# Side-chain swaps in a nanobody against an NTP transferase domain

The target is an NTP transferase domain-containing protein from Sulfuracidifex, and the sequence shown may be a single domain of it. The binder is a 117-residue nanobody.

Target sequence: MSFDVVILAGGKSSRFGCDKCEFKINGATMLDRLNFEFGEPLIVSRHQRGYKREVVEEGRYEGPLKGIKTALNYMKGDKVFLTGCDYPFLTSRLVEHFCDKNFKVVSYYDGRFQPLLSCYSLDYLKQVIGNARKLTDLILMSNEIYLVGYYEVKMLDPYMLSVEDMDSLVSQRRKEEFKVSQILLKESSEILMRS

Starting nanobody: QVQLVESGGGLVQAGDSLRLSCAASGRTDFLHKMGWFRQAPGKERERVASIRLIDGKTDYADSVKGRFTISRDNAKRTLYLQMNTLKPEDTAVYYCAALDYFAGLYWGQGTQVTVSS

Modelled complex:
């Protein structure tokens, strides 16, 4: 089965005072990383960003469901993986694992449904999008759901970063950098090491 | 901390072949994808080809399919781009790029490829 990837880049976080998709991690924006990872994903934007497959939603921002409805007019293939800039570490290997399953909906589940870490049958998604009032409806309106759990993800991504959102990743990344700094301080008690 | 150094660019004539190399050094154990991008004067940087390191799955821009081949020598930590049947439209600075599992995106300095008619 073929699948397409949609990156919803229409939401903004006032907490950052700027577009979340333009937030940089290690010198690259979250959107630049995702664009490279998936080759030519469809990017749903609020303004022209310069990506090859990009659709710009005009007018007032009306949430992610509107962005998905817009994206459906441009979709190719049998299935669609829906995600956002909030998951900058998502890998194509994980998305393939989701989209290779023969179910209408394949969703990450960590105690909650994750509509923007899910692969959908394109026909199913077109059928239900007009009646959805919130993102989880896209999952829960199906009678055919596969839930991808922790162990399945860990087998493909031992660091479990691919399914963490940006706010969790910023906090978790600070903790990892602190741990690495403590390790380096111990080892540099002999010789200072720096790359 | 990954350094990428491209080589192999130059001036060639239309129809010629050229092979680009990209040597990767530093913390390369966590890389999971590598690729080539190019930027012509006055244009935006565009994807040329990529390779997923765990299984070697490749992807190509439509404009280079059938003419360019991406490959990697794991032992030498070197990425290659074999460019056949070069056209003046292929003239650009070619950049090696790598992604790690921790959202690191690394770029080389670029190597110029010029294809005269």

The site includes the target's helical residues D32 to F38, S92, R93 and E96, together with loop residues such as N26, F89, Y159 and L161. Numbering runs sequentially along each chain, without an antibody numbering scheme.

All structures and changes in binding here are computed, not measured. Each candidate is built from and compared with the template, the best design so far.

## 1. F102->L/L105->F

In CDR3, F102 touches the target's L161 and makes a backbone hydrogen bond to its N26, while L105 rests against its A28 and F36. The variant's predicted affinity stays about level with the template's, and neither swap is kept.

L102 trades its contacts for the target's L192, and F105 adds the target's D32 and R33. Both positions remain hydrophobic, which may explain the tolerance.

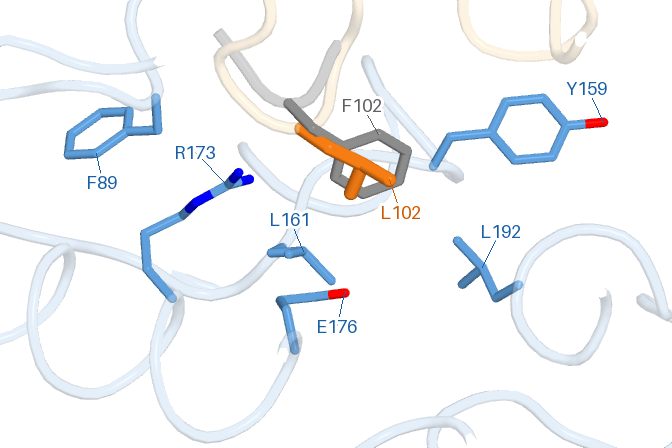
F102->L near the target's Y159, L161 and L192, with the old side chain gray, the new one orange and target residues blue. The close-ups each come from a single predicted structure, whose polar contacts are dashed; the text goes by what most predictions agree on, which may be fewer bonds.

## 2. S50->I

S50, in CDR2, only grazes the target's F36. Predicted affinity after this swap is greatly reduced, so serine stays.

The model finds no reliable binding arrangement. A branched side chain may be too bulky here.

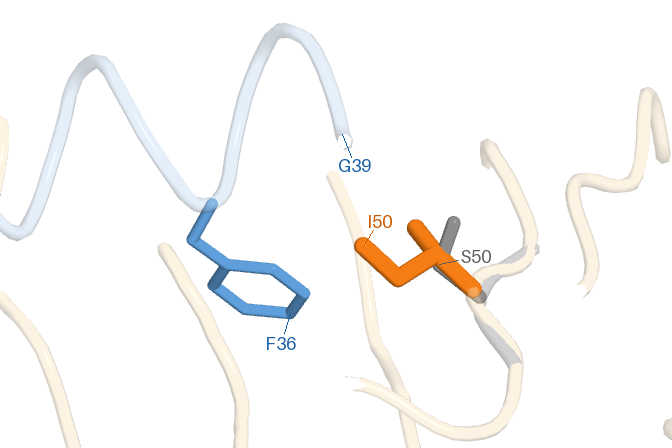
S50->I, overlaid on the template's pose, near the target's F36 and G39.

## 3. I54->W/L105->A

I54, in CDR2, leans on the target's R93, and L105 on its A28 and F36. Per the model, the pair severely impairs recognition, and both swaps are dropped.

The candidate cannot be placed with confidence. Tryptophan may crowd the interface or alanine may leave a gap, but the effects cannot be separated.

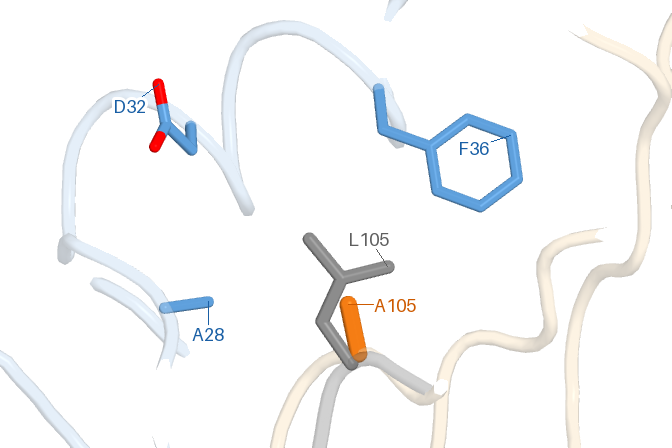
L105->A, overlaid on the template's pose, near the target's A28, D32 and F36.

## 4. R52->L

R52, in CDR2, hydrogen-bonds to the target's S92 and forms a salt bridge with its E96. The variant's predicted affinity sinks far below the template's, so arginine stays.

No dependable complex emerges. Leucine can make neither polar interaction, which suggests that they help anchor the binder.

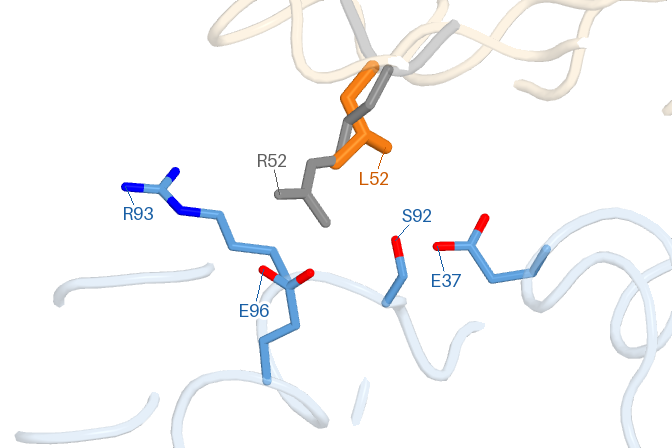
R52->L near the target's S92, R93 and E96.

## 5. S50->R

This swap lengthens and charges the serine that brushes the target's F36. Computed affinity falls sharply, and the template stands.

The binding geometry is again uncertain. Since isoleucine and arginine differ in polarity but are both larger than serine, limited room is the likely explanation.

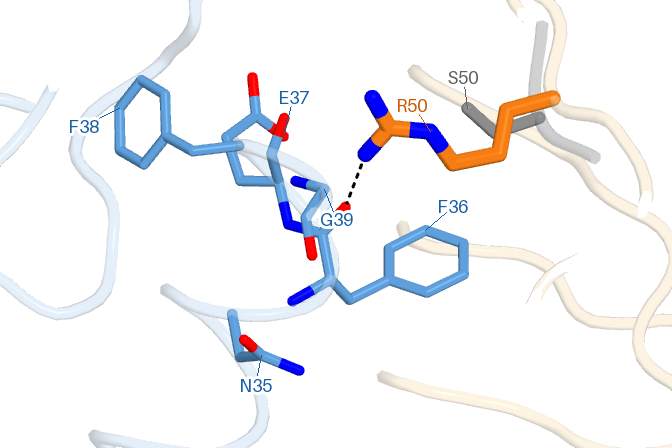
S50->R near the target's F36, E37 and G39.

## 6. A103->R

A103, in CDR3, nestles against the target's I25, R33 and F89. Per the model, the swap impairs recognition, and it is discarded.

R103 lies instead against the target's I191, L192 and M193. A long cation probably fits poorly in alanine's niche, beside a target arginine.

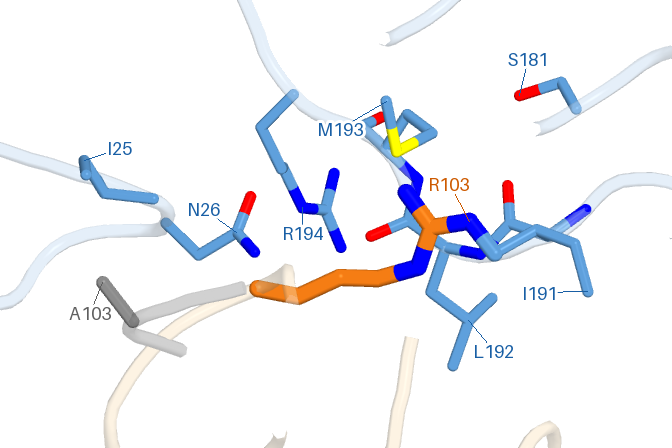
A103->R, with the old binder overlaid on the new pose, near the target's I191, L192 and M193.

## 7. H32->K/L105->G

H32, in CDR1, hydrogen-bonds to the target's E37 and touches its T91, while L105 covers its A28 and F36. The variant's predicted affinity drops far below the template's, and neither swap is kept.

The model settles on no clear placement. Lysine may miss histidine's bonding geometry, and glycine removes a hydrophobic side chain. Either could be responsible.

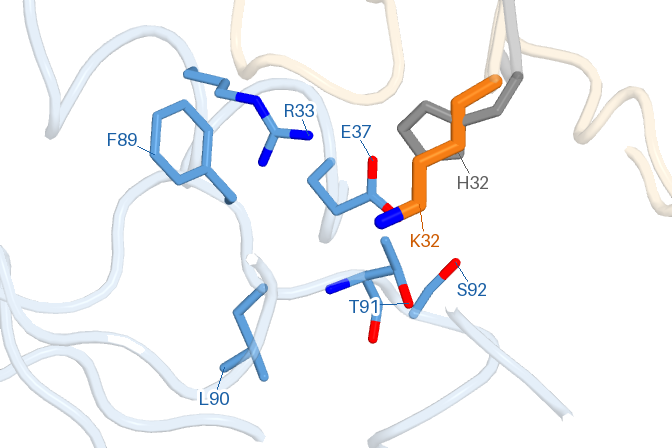
H32->K, overlaid on the template's pose, near the target's E37 and T91.

## 8. R52->N/F102->M

R52 bonds to the target's S92 and E96, and F102 meets its N26 and L161. Predicted affinity after the pair is greatly reduced, leaving the template unchanged.

No trustworthy complex results. Asparagine is short and cannot form a salt bridge, so candidate 4 makes position 52 the likelier cause, though methionine is not tested alone.

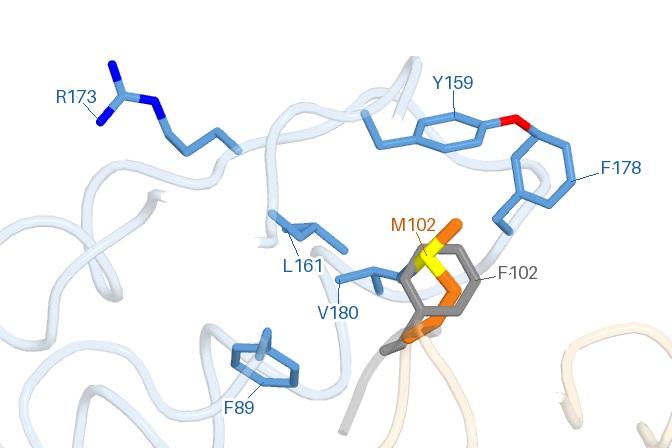
F102->M near the target's F89, Y159 and L161.

## 9. I54->D

I54 offers only nonpolar contact to the target's R93. Per the model, the swap enhances recognition, and this candidate becomes the template.

D54 forms a salt bridge with the target's R93, as does the binder's neighboring D55. The binder's Y101 also gains contact with the target's Y159. The two acids probably complement R93 better than a hydrocarbon can, and may offset repulsion from the binder's R52, now close by.

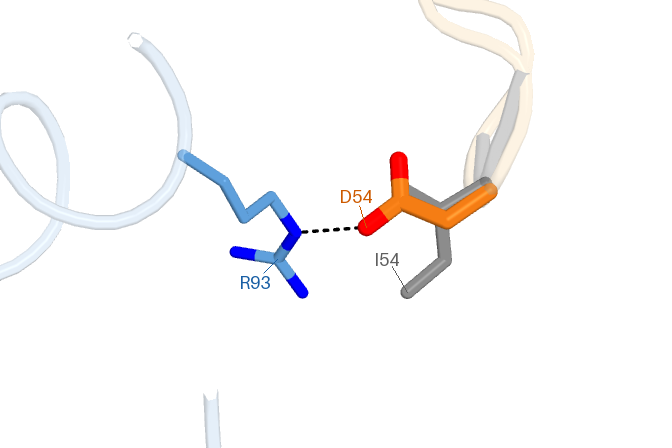
I54->D beside the target's R93.

## 10. D55->R

D55, in CDR2, pairs with the target's R93 but also lies near its like-charged E96. The variant's predicted affinity sinks far below the template's, so aspartate stays.

R55 finds no lasting partner, and the binder's R52 loses its hydrogen bond to the target's S92. Reversing the charge removes a salt bridge and probably repels R93, outweighing any relief near E96.

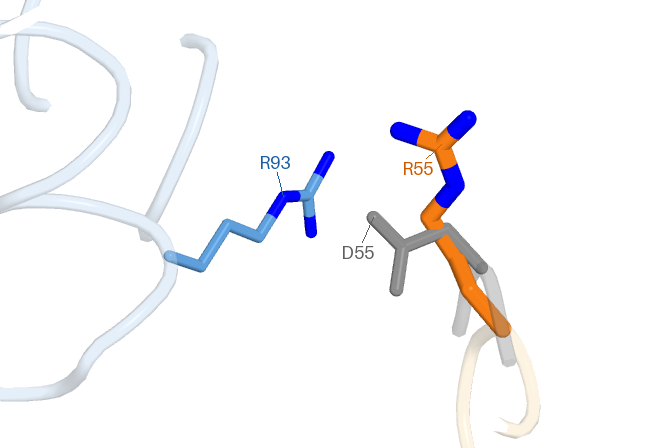
D55->R near the target's R93.

## 11. R27->Q/D100->W

R27, in CDR1, skims the target's L185 and S189. D100, in CDR3, hydrogen-bonds through its backbone to the target's R33. Computed affinity after the pair is reduced, and both swaps are dropped.

Q27 makes no consistent contact, and W100 keeps the backbone bond. The binder's A103 loses the target's F89, although other contacts appear. These mixed changes do not clearly explain the decline.

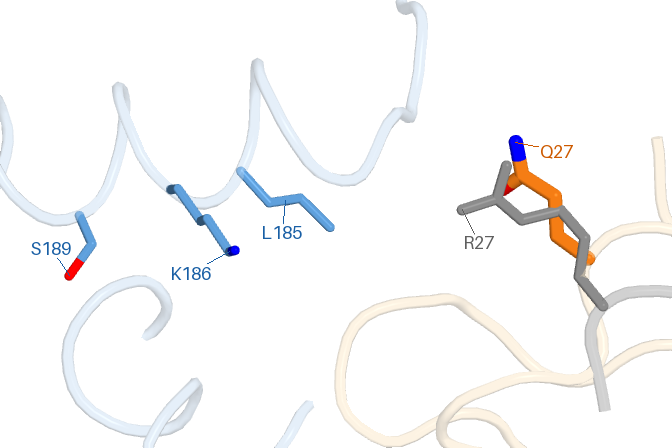
R27->Q near the target's L185 and S189.

## 12. L105->F

In the current template, L105 touches the target's A28, D32 and F36. Per the model, this swap leaves recognition about the same, and leucine is retained.

F105 keeps those neighbors and adds the target's R33, to which the binder's G104 gains a backbone hydrogen bond. As in candidate 1, the ring seems to fit, but more contacts need not mean tighter predicted binding.

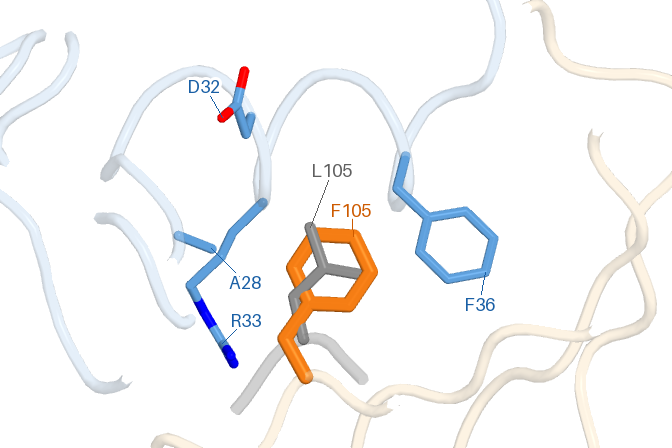
L105->F near the target's A28, D32, R33 and F36.

## 13. R52->Y/L105->Y

R52 engages the target's S92, R93 and E96, and L105 its A28, D32 and F36. The variant's predicted affinity falls far below the template's, and neither tyrosine is kept.

The model cannot seat the binder reliably. Every replacement of R52 tried removes its charge and fares this way, pointing to the salt bridge, though Y105 may contribute.

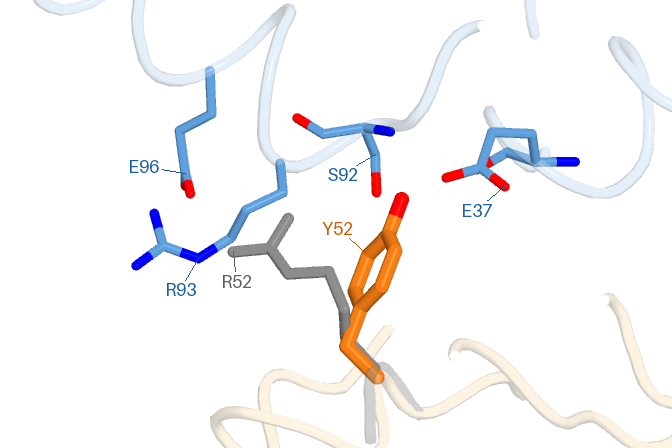
R52->Y, overlaid on the template's pose, near the target's S92, R93 and E96.

## 14. F30->I/L99->W

F30, in CDR1, contacts the target's Y159 and S189. L99, in CDR3, sits against its R33, F36 and E37. Predicted affinity after the pair is greatly reduced, and the template stands.

The complex is poorly defined. Tryptophan may overfill the space against the helix, or the ring at position 30 may be missed.

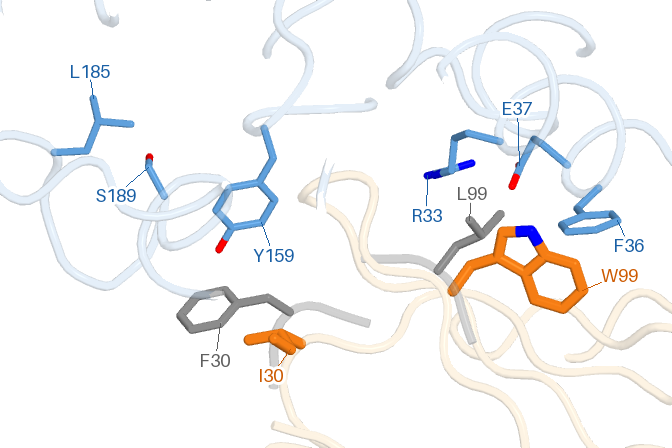
F30->I/L99->W near the target's R33, F36, E37 and Y159.

## 15. R27->F/A97->G

R27 lightly touches the target's L185 and S189, and A97, in CDR3, abuts its F36. Per the model, the pair enhances recognition, and this candidate becomes the template.

F27 has no persistent target contact, and G97 only brushes the target's F36. The binder's H32, K33 and E44 gain packing against the target's E37, F36 and G50, respectively, while its R47 loses a salt bridge to the target's E40. The binder may settle differently against the helix, but neither swap can be credited alone.

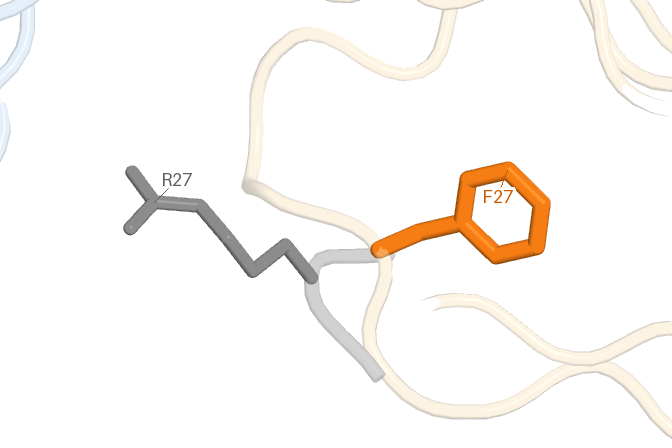
R27->F, with the old binder overlaid on the new pose and no target residue close enough to draw.

## 16. F30->K

F30 now rests against the target's Y159. The variant's predicted affinity sinks below the template's, so phenylalanine stays.

K30 touches the target's L192 instead. The binder's Y101 loses its backbone bond to the target's R33, and framework contacts with the target's Y51 and K52 disappear, though R47 regains its salt bridge. An aromatic ring probably suits Y159 better, which is also consistent with candidate 14.

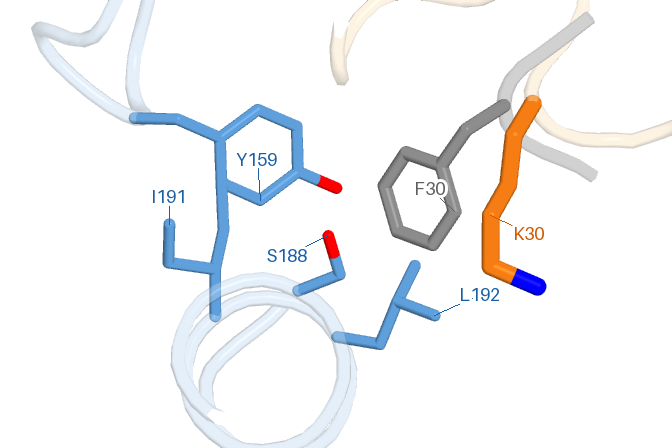
F30->K near the target's Y159 and L192.

## The final design

Candidate 15 is the best overall, carrying R27->F/I54->D/A97->G. Its interface is confidently modelled, and its predicted binding is far better than the starting nanobody's.

Final nanobody: QVQLVESGGGLVQAGDSLRLSCAASGFTDFLHKMGWFRQAPGKERERVASIRLDDGKTDYADSVKGRFTISRDNAKRTLYLQMNTLKPEDTAVYYCGALDYFAGLYWGQGTQVTVSS

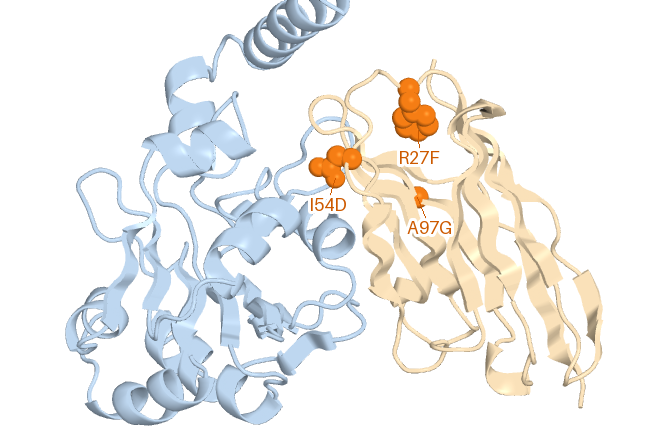
The final complex, with the target pale blue, the binder pale orange and the side chains that differ from the start as orange spheres.

## What this target wants

The predictions favor matched charges in CDR2: the binder's R52 and K57 facing the target's E96, and D54 facing its R93. Aspartate is also preferred to arginine at binder position 55, although its salt bridge is not evident in the final model.

Around the target's F36, the favored design places hydrophobic F37, L99, L105 and W107, with phenylalanine also tolerated at 105. The binder's H32 and K33 hydrogen-bond to the target's E37, its aromatic F30, Y101 and F102 cover the target's Y159, and its framework E46 pairs with the target's K52. F27 and G97 are supported only as a pair.

The predictions disfavor bulk at binder position 50, arginine at 55 or 103, lysine at 30 and loss of the arginine at 52. Shrinking L105 or enlarging L99 also looks risky, though those swaps are never tested alone.